# Reading a minibinder interface, one mutation at a time

The target is the catalytic domain of a resolvase/invertase-type recombinase from Micrococcaceae, a family of enzymes that cut and rejoin DNA. Its sequence is shown here.

Target: MSTDDAIIIEAHDRASRDLQLEEATRLLSEKAKDRGILITRYSFRSFTATLSSGVEYGLIQELDLL

The binder is a 91-residue minibinder built from helices.

Starting binder: GPEEVSAKELKRYIMELAMLIMIINELRKKGASKKLIRMYEKRFINILDKIPEKYIDFVYRALAMMISDEEKQVLDEGFDALAWKIRARRQ

Predicted structure:
């Protein structure tokens, strides 16, 4: 059973945001075989992190939807 | 962008940004939906993104003088979101 669910980050300050993104990146890197990581901002406080076939393995790309 | 802006236009942007900060803060206090709050956040960023980079520090300082201490969190979040947008655009 495999899932590519996004990790949802809600953060009320920059330090908390950075810590959560670093942890999400670490967790996704352990699972990455052939995909990179896409971090998406949806609001002032909301982000997702996911493995994405659109991002080269070993890279982290940022997307802004705000 | 890095477009020039008139002093009159800059003043109008500053006034609109201050109003948006106050609206976002009030909506958060009232427990309004995240979708409604996001709409105002997008408007804030859309306006802020029109201000040439050389004026951004001035705009921040002006807004900080116009808003309450309670509203300062929204101001700081908004400028952080602009920084994110600029960085994402360079990728």
């Amino acid at each position: 059973m495999s899932t590519d669910d996004a990790i949802i980050i809600e953060a009320h300050d920059r330090a908390s945001r950075d810590l959560q993104l670093e942890e999400a990146t670490r967790l996704l890197s352990e699972k990455a075989k052939d995909r990179g990581i896409l971090i998406t901002r949806y609001s002032f406080r909301s982000f997702t992190a996911t493995l994405s076939s659109g991002v080269e393995y070993g890279l982290i790309q940022e997307l802004d939807l705000l | 962008g890095p477009e020039e802006v008139s002093a009159k236009e800059l003043k109008r942007y500053i006034m609109e940004l201050a109003m948006l900060i106050m609206i976002i803060n009030e909506l958060r206090k009232k427990g309004a939906s995240k979708k409604l709050i996001r709409m105002y956040e997008k408007r804030f960023i859309n306006i802020l993104d029109k201000i040439p980079e050389k004026y951004i520090d001035f705009v921040y300082r002006a807004l900080a003088m116009m808003i309450s201490d309670e509203e300062k969190q929204v101001l700081d979040e908004g400028f952080d979101a602009l920084a994110w947008k600029i960085r994402a655009r360079r990728q």

The site on the target is rich in arginine (R14, R17, R41, R45), with acidic residues at E10, E62 and D64 and greasy ones at L21, I39, F44, F47, L65 and L66. The binder meets it mainly with helices 2 and 4. On helix 4, binder D80 pairs with target R14, R17 and R41, binder E77 pairs with R45, and binder W84 covers a broad patch from L21 to D64. On helix 2, binder K34 pairs with E10, while R38, E41 and K42 hydrogen-bond to the target's backbone.

All structures here are computed, and each effect comes from comparing a structure prediction model's interface scores; nothing is measured. Each mutant is compared with the parent sequence, the best design so far.

## 1. A81→I

Binder A81 sits on helix 4, where its small side chain packs against target R41 and F44. The binding outcome for A81→I, with the parent sequence as the point of comparison, is a large predicted loss. The model finds no placement it trusts, so there are no new contacts to read. Isoleucine is much bulkier than alanine and probably crowds this close-packed spot. The parent sequence stays.

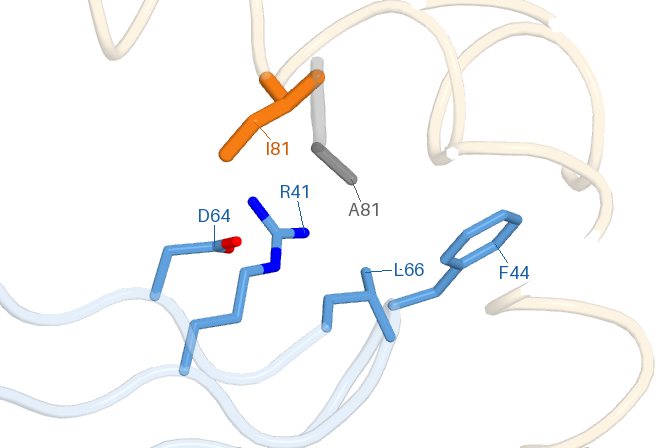
Binder A81→I near target R41, F44, D64 and L66, with the old side chain in gray, the new one in orange and the target in blue. Only one of the repeated predictions is pictured each time, with dashes for its possible hydrogen bonds; the text counts only contacts that most of the models share.

## 2. E41→F

Binder E41, on helix 2, hydrogen-bonds to the backbone of target F44 and packs against that residue's ring. Carrying E41→F, the binder is predicted to bind far worse than the parent sequence, which is kept. Again the pose is too uncertain to interpret. Phenylalanine's side chain cannot make the hydrogen bond, which may be part of the cost.

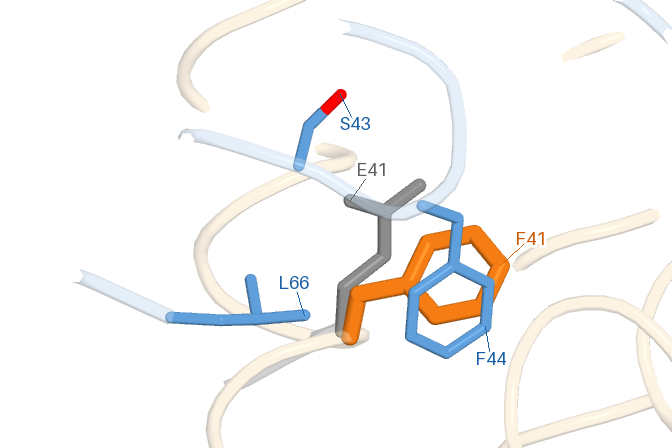
Binder E41→F near target S43, F44 and L66.

## 3. A88→V

Binder A88 lies near the end of helix 4 and packs on target E62. Against the parent sequence, A88→V likely wins on binding, by a plain predicted margin. Valine still packs on E62, though some neighboring contacts disappear: the hydrogen bond from binder Q73 to target R45, and one from binder Q91 to the backbone of E62. Valine's larger nonpolar surface may compensate. This mutant becomes the parent sequence.

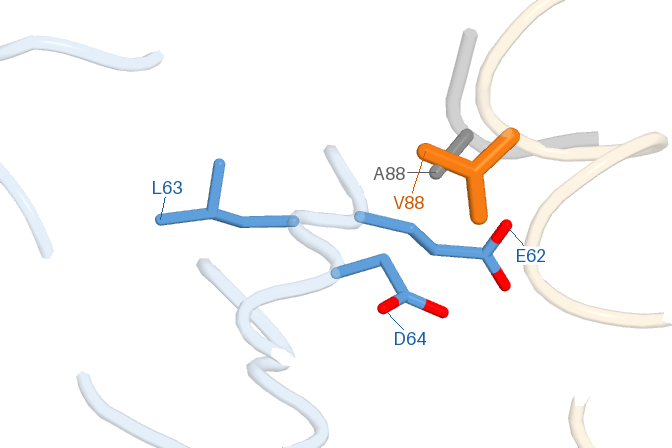
Binder A88→V beside target E62, L63 and D64.

## 4. E41→D

Here position 41 keeps its negative charge but loses one carbon of reach. The glutamate hydrogen-bonds to the backbone of target F44 and packs on its ring. Our model suggests that E41→D strongly hinders recognition of the target, so the parent sequence stands. Surprisingly, aspartate keeps both of those contacts. What disappears is the salt bridge between binder D80 and target R41, on another helix; the contacts do not show why a shorter side chain here would cause that.

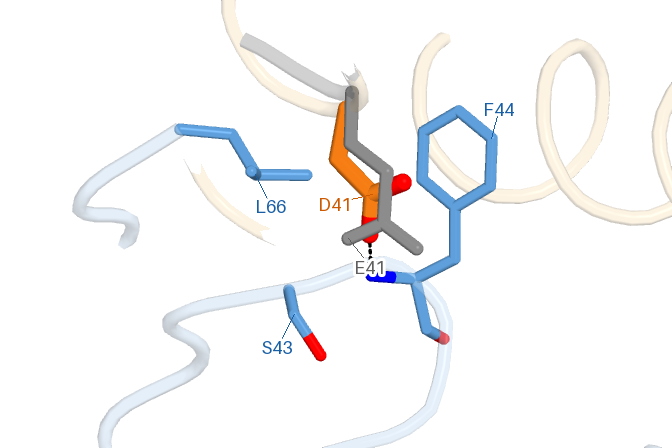
Binder E41→D near target S43, F44 and L66.

## 5. E77→Q

Binder E77, on helix 4, packs on target F44 and R45 and forms a salt bridge with R45. The mutation keeps the size and removes the charge. The binding outcome for E77→Q, with the parent sequence as the point of comparison, is a large predicted loss, and it is not carried forward. No reliable pose emerges. Neutral glutamine cannot form the salt bridge, which may contribute, but without a pose that remains a guess.

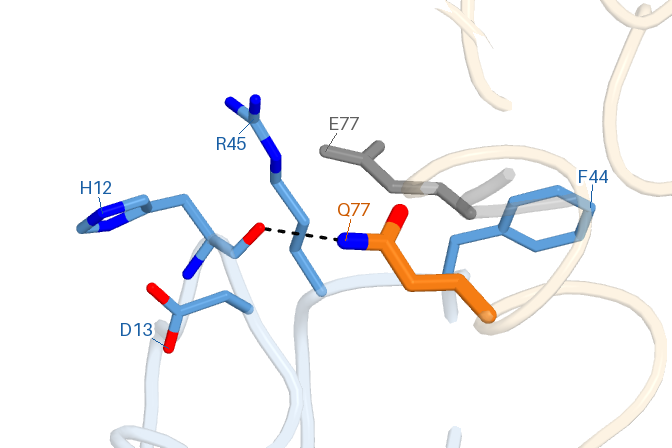
Binder E77→Q near target H12, D13, F44 and R45.

## 6. A83→E

Binder A83, on helix 4, makes no steady contact with the target. Carrying A83→E, the binder is predicted to bind better than the parent sequence, by a plain margin. The new glutamate forms a salt bridge with target R14. Adding a negative charge beside an arginine-rich surface is the likely reason. The mutation is kept, joining A88→V in the parent sequence.

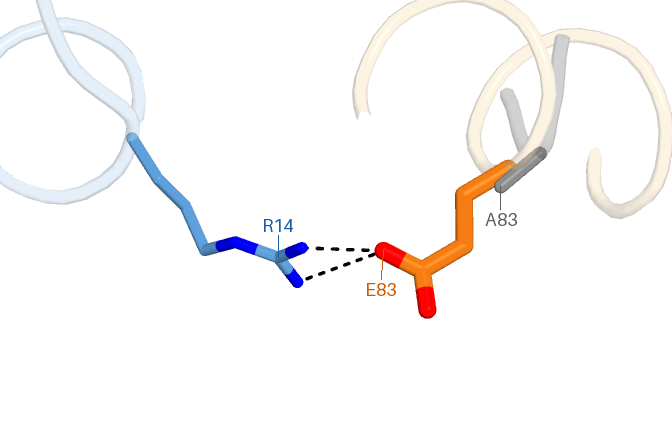
Binder A83→E near target R14.

## 7. R28→H and V88→I

Two mutations arrive together. Binder R28, on helix 1, packs on target R45 despite their like charges; binder V88 packs on E62. Against the parent sequence, R28→H with V88→I likely loses on binding, and by a large predicted margin. H28 still packs on R45, but I88 has only marginal contact with I60, and the whole pose shifts. Salt bridges from binder D80 to R41 and from E83 to R14 vanish. The pair cannot be separated, so neither mutation takes the blame, and the parent sequence stays.

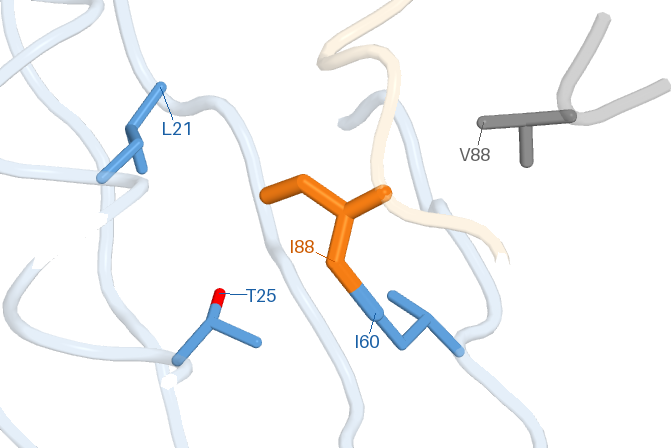
Binder V88→I near target L21, T25 and I60.

## 8. W84→H

Binder W84, on helix 4, packs on target R17, I39, R41, F47, E62 and D64. Our model suggests that W84→H strongly hinders recognition of the target; the parent sequence is unchanged. Histidine packs on only R41, F47 and D64, though it adds hydrogen bonds to E62 and D64. Binder K85 also loses its salt bridge with D64. The smaller ring probably covers too little of the surface for its new polar contacts to make up the difference.

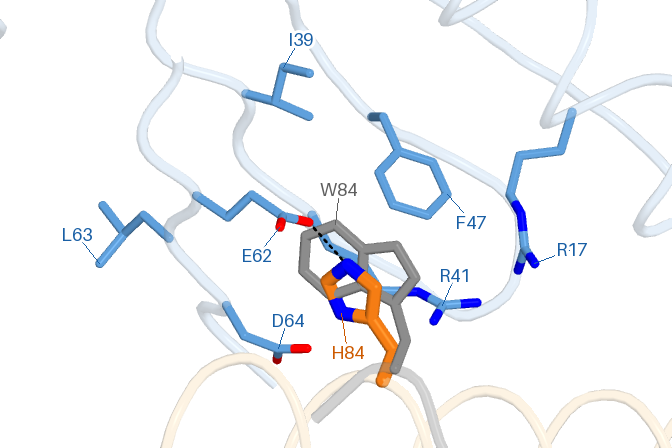
Binder W84→H near target R17, I39, R41, F47, E62, L63 and D64.

## 9. R87→L

Binder R87, on helix 4, forms a salt bridge with target E62. The binding outcome for R87→L, with the parent sequence as the point of comparison, is a large predicted loss, so the arginine remains. The mutant's pose is not dependable. Leucine carries no charge to pair with E62, which is a likely part of the reason.

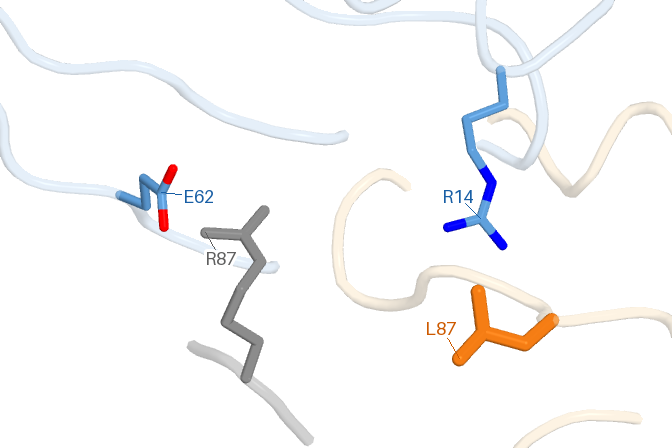
Binder R87→L near target R14 and E62.

## 10. E77→N and D80→V

Both mutations remove negative charge from helix 4. Binder E77 packs on target F44 and R45 and pairs with R45, while D80 pairs with R14, R17 and R41. Carrying E77→N and D80→V, the binder is predicted to bind far worse than the parent sequence, which is retained. N77 gains a hydrogen bond to the backbone of H12 and still packs on F44 and R45; V80 merely packs on R14. Together the changes erase the charge pairing with four arginines, a plausible cause, though their shares cannot be divided.

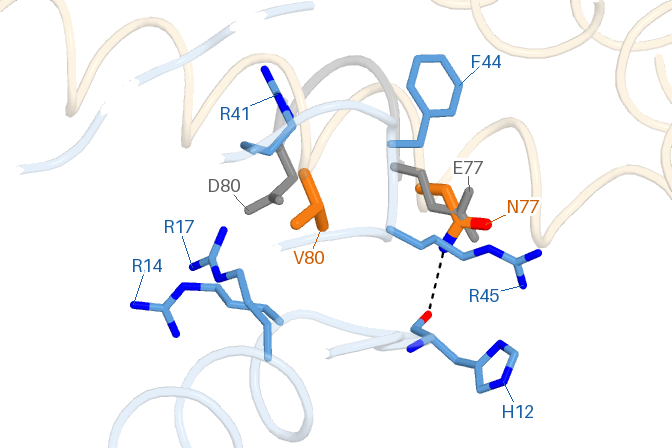
Binder E77→N and D80→V near target H12, R14, R17, R41, F44 and R45.

## 11. Y60→K and Q73→E

Binder Y60, on helix 3, has no steady target contact. Binder Q73, on helix 4, hydrogen-bonds to the backbone of target H12. Against the parent sequence, Y60→K with Q73→E likely ties on binding, so neither mutation is adopted. K60 remains without contact, while E73 trades the hydrogen bond for a salt bridge with R45. One polar contact seems to replace another at little net predicted gain.

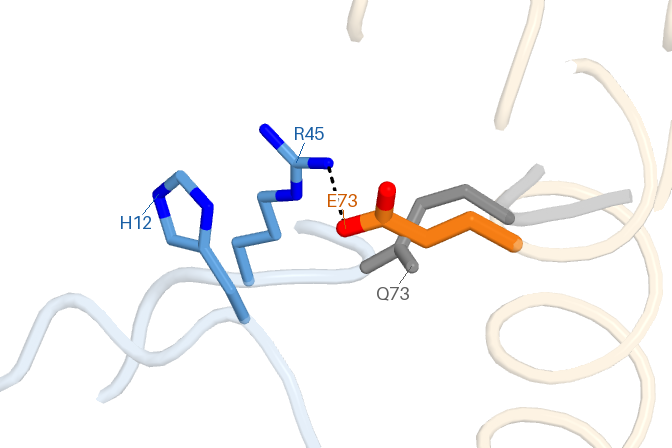
Binder Q73→E near target H12 and R45.

## 12. E41→A

Position 41 returns, now cut back to a methyl group. In the parent sequence, E41 hydrogen-bonds to the backbone of target F44 and packs on its ring. Our model suggests that E41→A hinders recognition of the target, a plain loss rather than a large one, and the glutamate stays. A41 still packs on F44 but cannot make the side-chain hydrogen bond. Binder R38 and K42 gain hydrogen bonds to the backbone of L65, while W84 loses its packing on I39 and E62. The missing hydrogen bond probably matters.

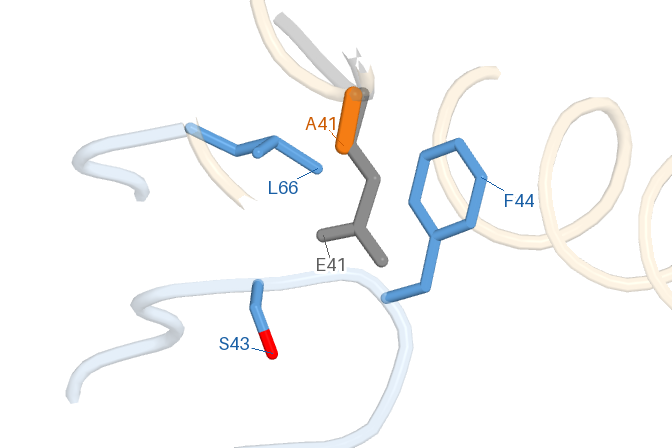
Binder E41→A near target S43, F44 and L66.

## 13. E77→R and A81→M

On helix 4, binder E77 pairs with target R45 and packs on it and on F44; A81 also packs on F44. The binding outcome for E77→R with A81→M, with the parent sequence as the point of comparison, is a large predicted loss, and neither is kept. The model offers no trustworthy pose. Arginine would bring positive charge toward R45, and methionine is much larger than alanine; either or both could be responsible.

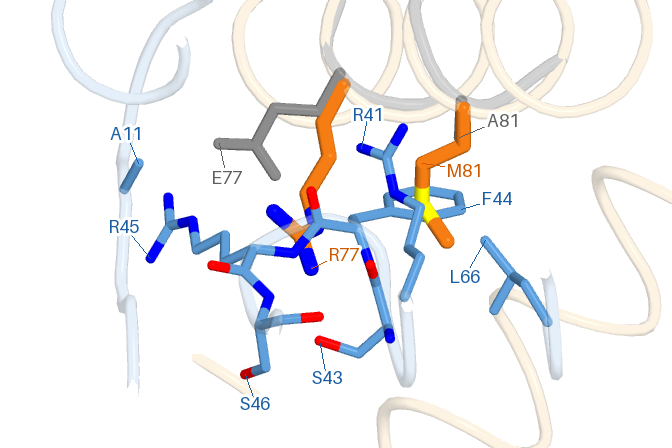
Binder E77→R and A81→M near target A11, R41, S43, F44, R45, S46 and L66.

## 14. A81→Q and W84→H

Binder A81 packs on target F44, and W84 spreads over R17, I39, R41, F47, E62 and D64. Carrying A81→Q and W84→H, the binder is predicted to bind far worse than the parent sequence, which holds its place. No confident placement results. W84→H alone already brings a large predicted loss, so what A81→Q adds is unclear.

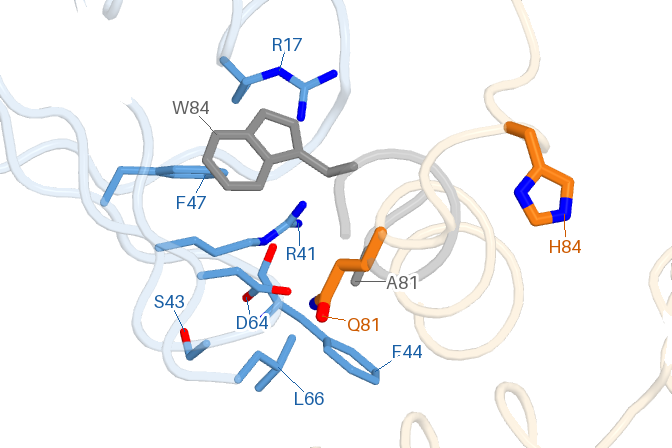
Binder A81→Q and W84→H near target R17, R41, S43, F44, F47, D64 and L66.

## 15. G78→T

Binder G78, on helix 4, makes only slight contact with target F44. Against the parent sequence, G78→T likely loses on binding, by a large predicted margin, and the glycine stays. T78 does pack on F44, but binder F44 loses its own packing on that residue, and binder D80 loses its salt bridge with R41. The added bulk probably disturbs a tight fit.

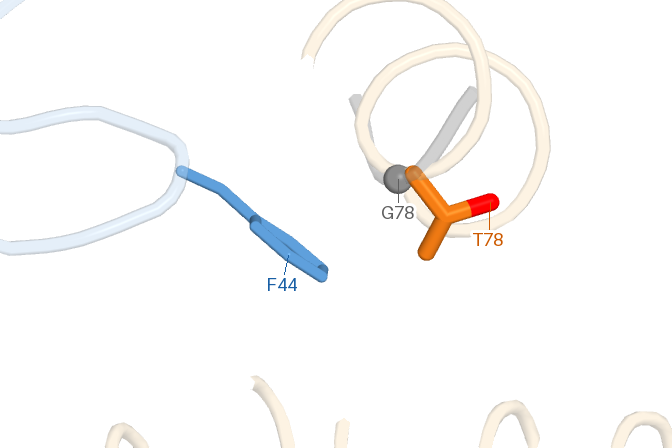
Binder G78→T near target F44.

## 16. K42→I and E77→Q

Binder K42, on helix 2, packs on target L66. Binder E77 packs on F44 and R45 and pairs with R45. Our model suggests that K42→I with E77→Q enhances recognition of the target, by a plain margin, and both enter the parent sequence. I42 still packs on L66. Q77 gives up the salt bridge but hydrogen-bonds to the backbone of H12 and packs on H12, F44 and R45. Binder I24 and V74 also now pack on F44. Isoleucine suits greasy L66, a possible help, but the pair is untested apart in this background; E77→Q lost when tried alone in an earlier one.

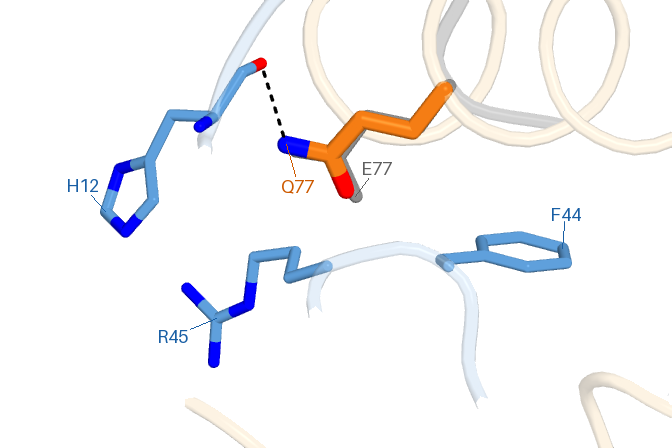
Binder E77→Q near target H12, F44 and R45.

## The final design

The last mutant is the overall best, predicted to bind far better than the starting binder. It carries K42→I, E77→Q, A83→E and A88→V.

Final binder: GPEEVSAKELKRYIMELAMLIMIINELRKKGASKKLIRMYEIRFINILDKIPEKYIDFVYRALAMMISDEEKQVLDQGFDALEWKIRVRRQ

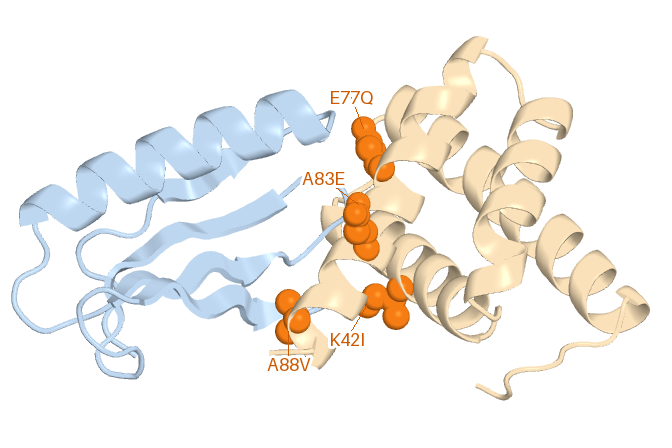
The whole final complex, with the target in pale blue, the binder in pale orange and the side chains that differ from the start as orange spheres.

## What this target wants from a binder

The predictions favor a helix 4 that brings negative charge to the target's arginines. Binder D80 faces R14, R17 and R41, and E83 adds a contact with R14; losing the charge at 80 was tried only alongside E77→N. Binder R87 and K85 supply the opposite charge for E62 and D64, and R87→L fares badly.

Between these charges, the predictions favor a broad aromatic at 84, where histidine falls short, and very small residues at 78 and 81. Every larger side chain tried at those two positions goes with a large predicted loss, although at 81 only isoleucine was tested alone. Valine is favored over alanine at 88; isoleucine there remains unresolved, because it came with R28→H.

On helix 2, glutamate is favored at 41 over aspartate, alanine and phenylalanine, so neither charge nor a hydrogen bond alone is enough. Position 42 appears to accept a greasy residue against L66. Position 77 depends on its surroundings: glutamine appears in the best design yet fails alone earlier, while asparagine and arginine lose in company with other changes. The things to avoid are bulk where helix 4 sits close to F44, and the loss of charges that already have partners.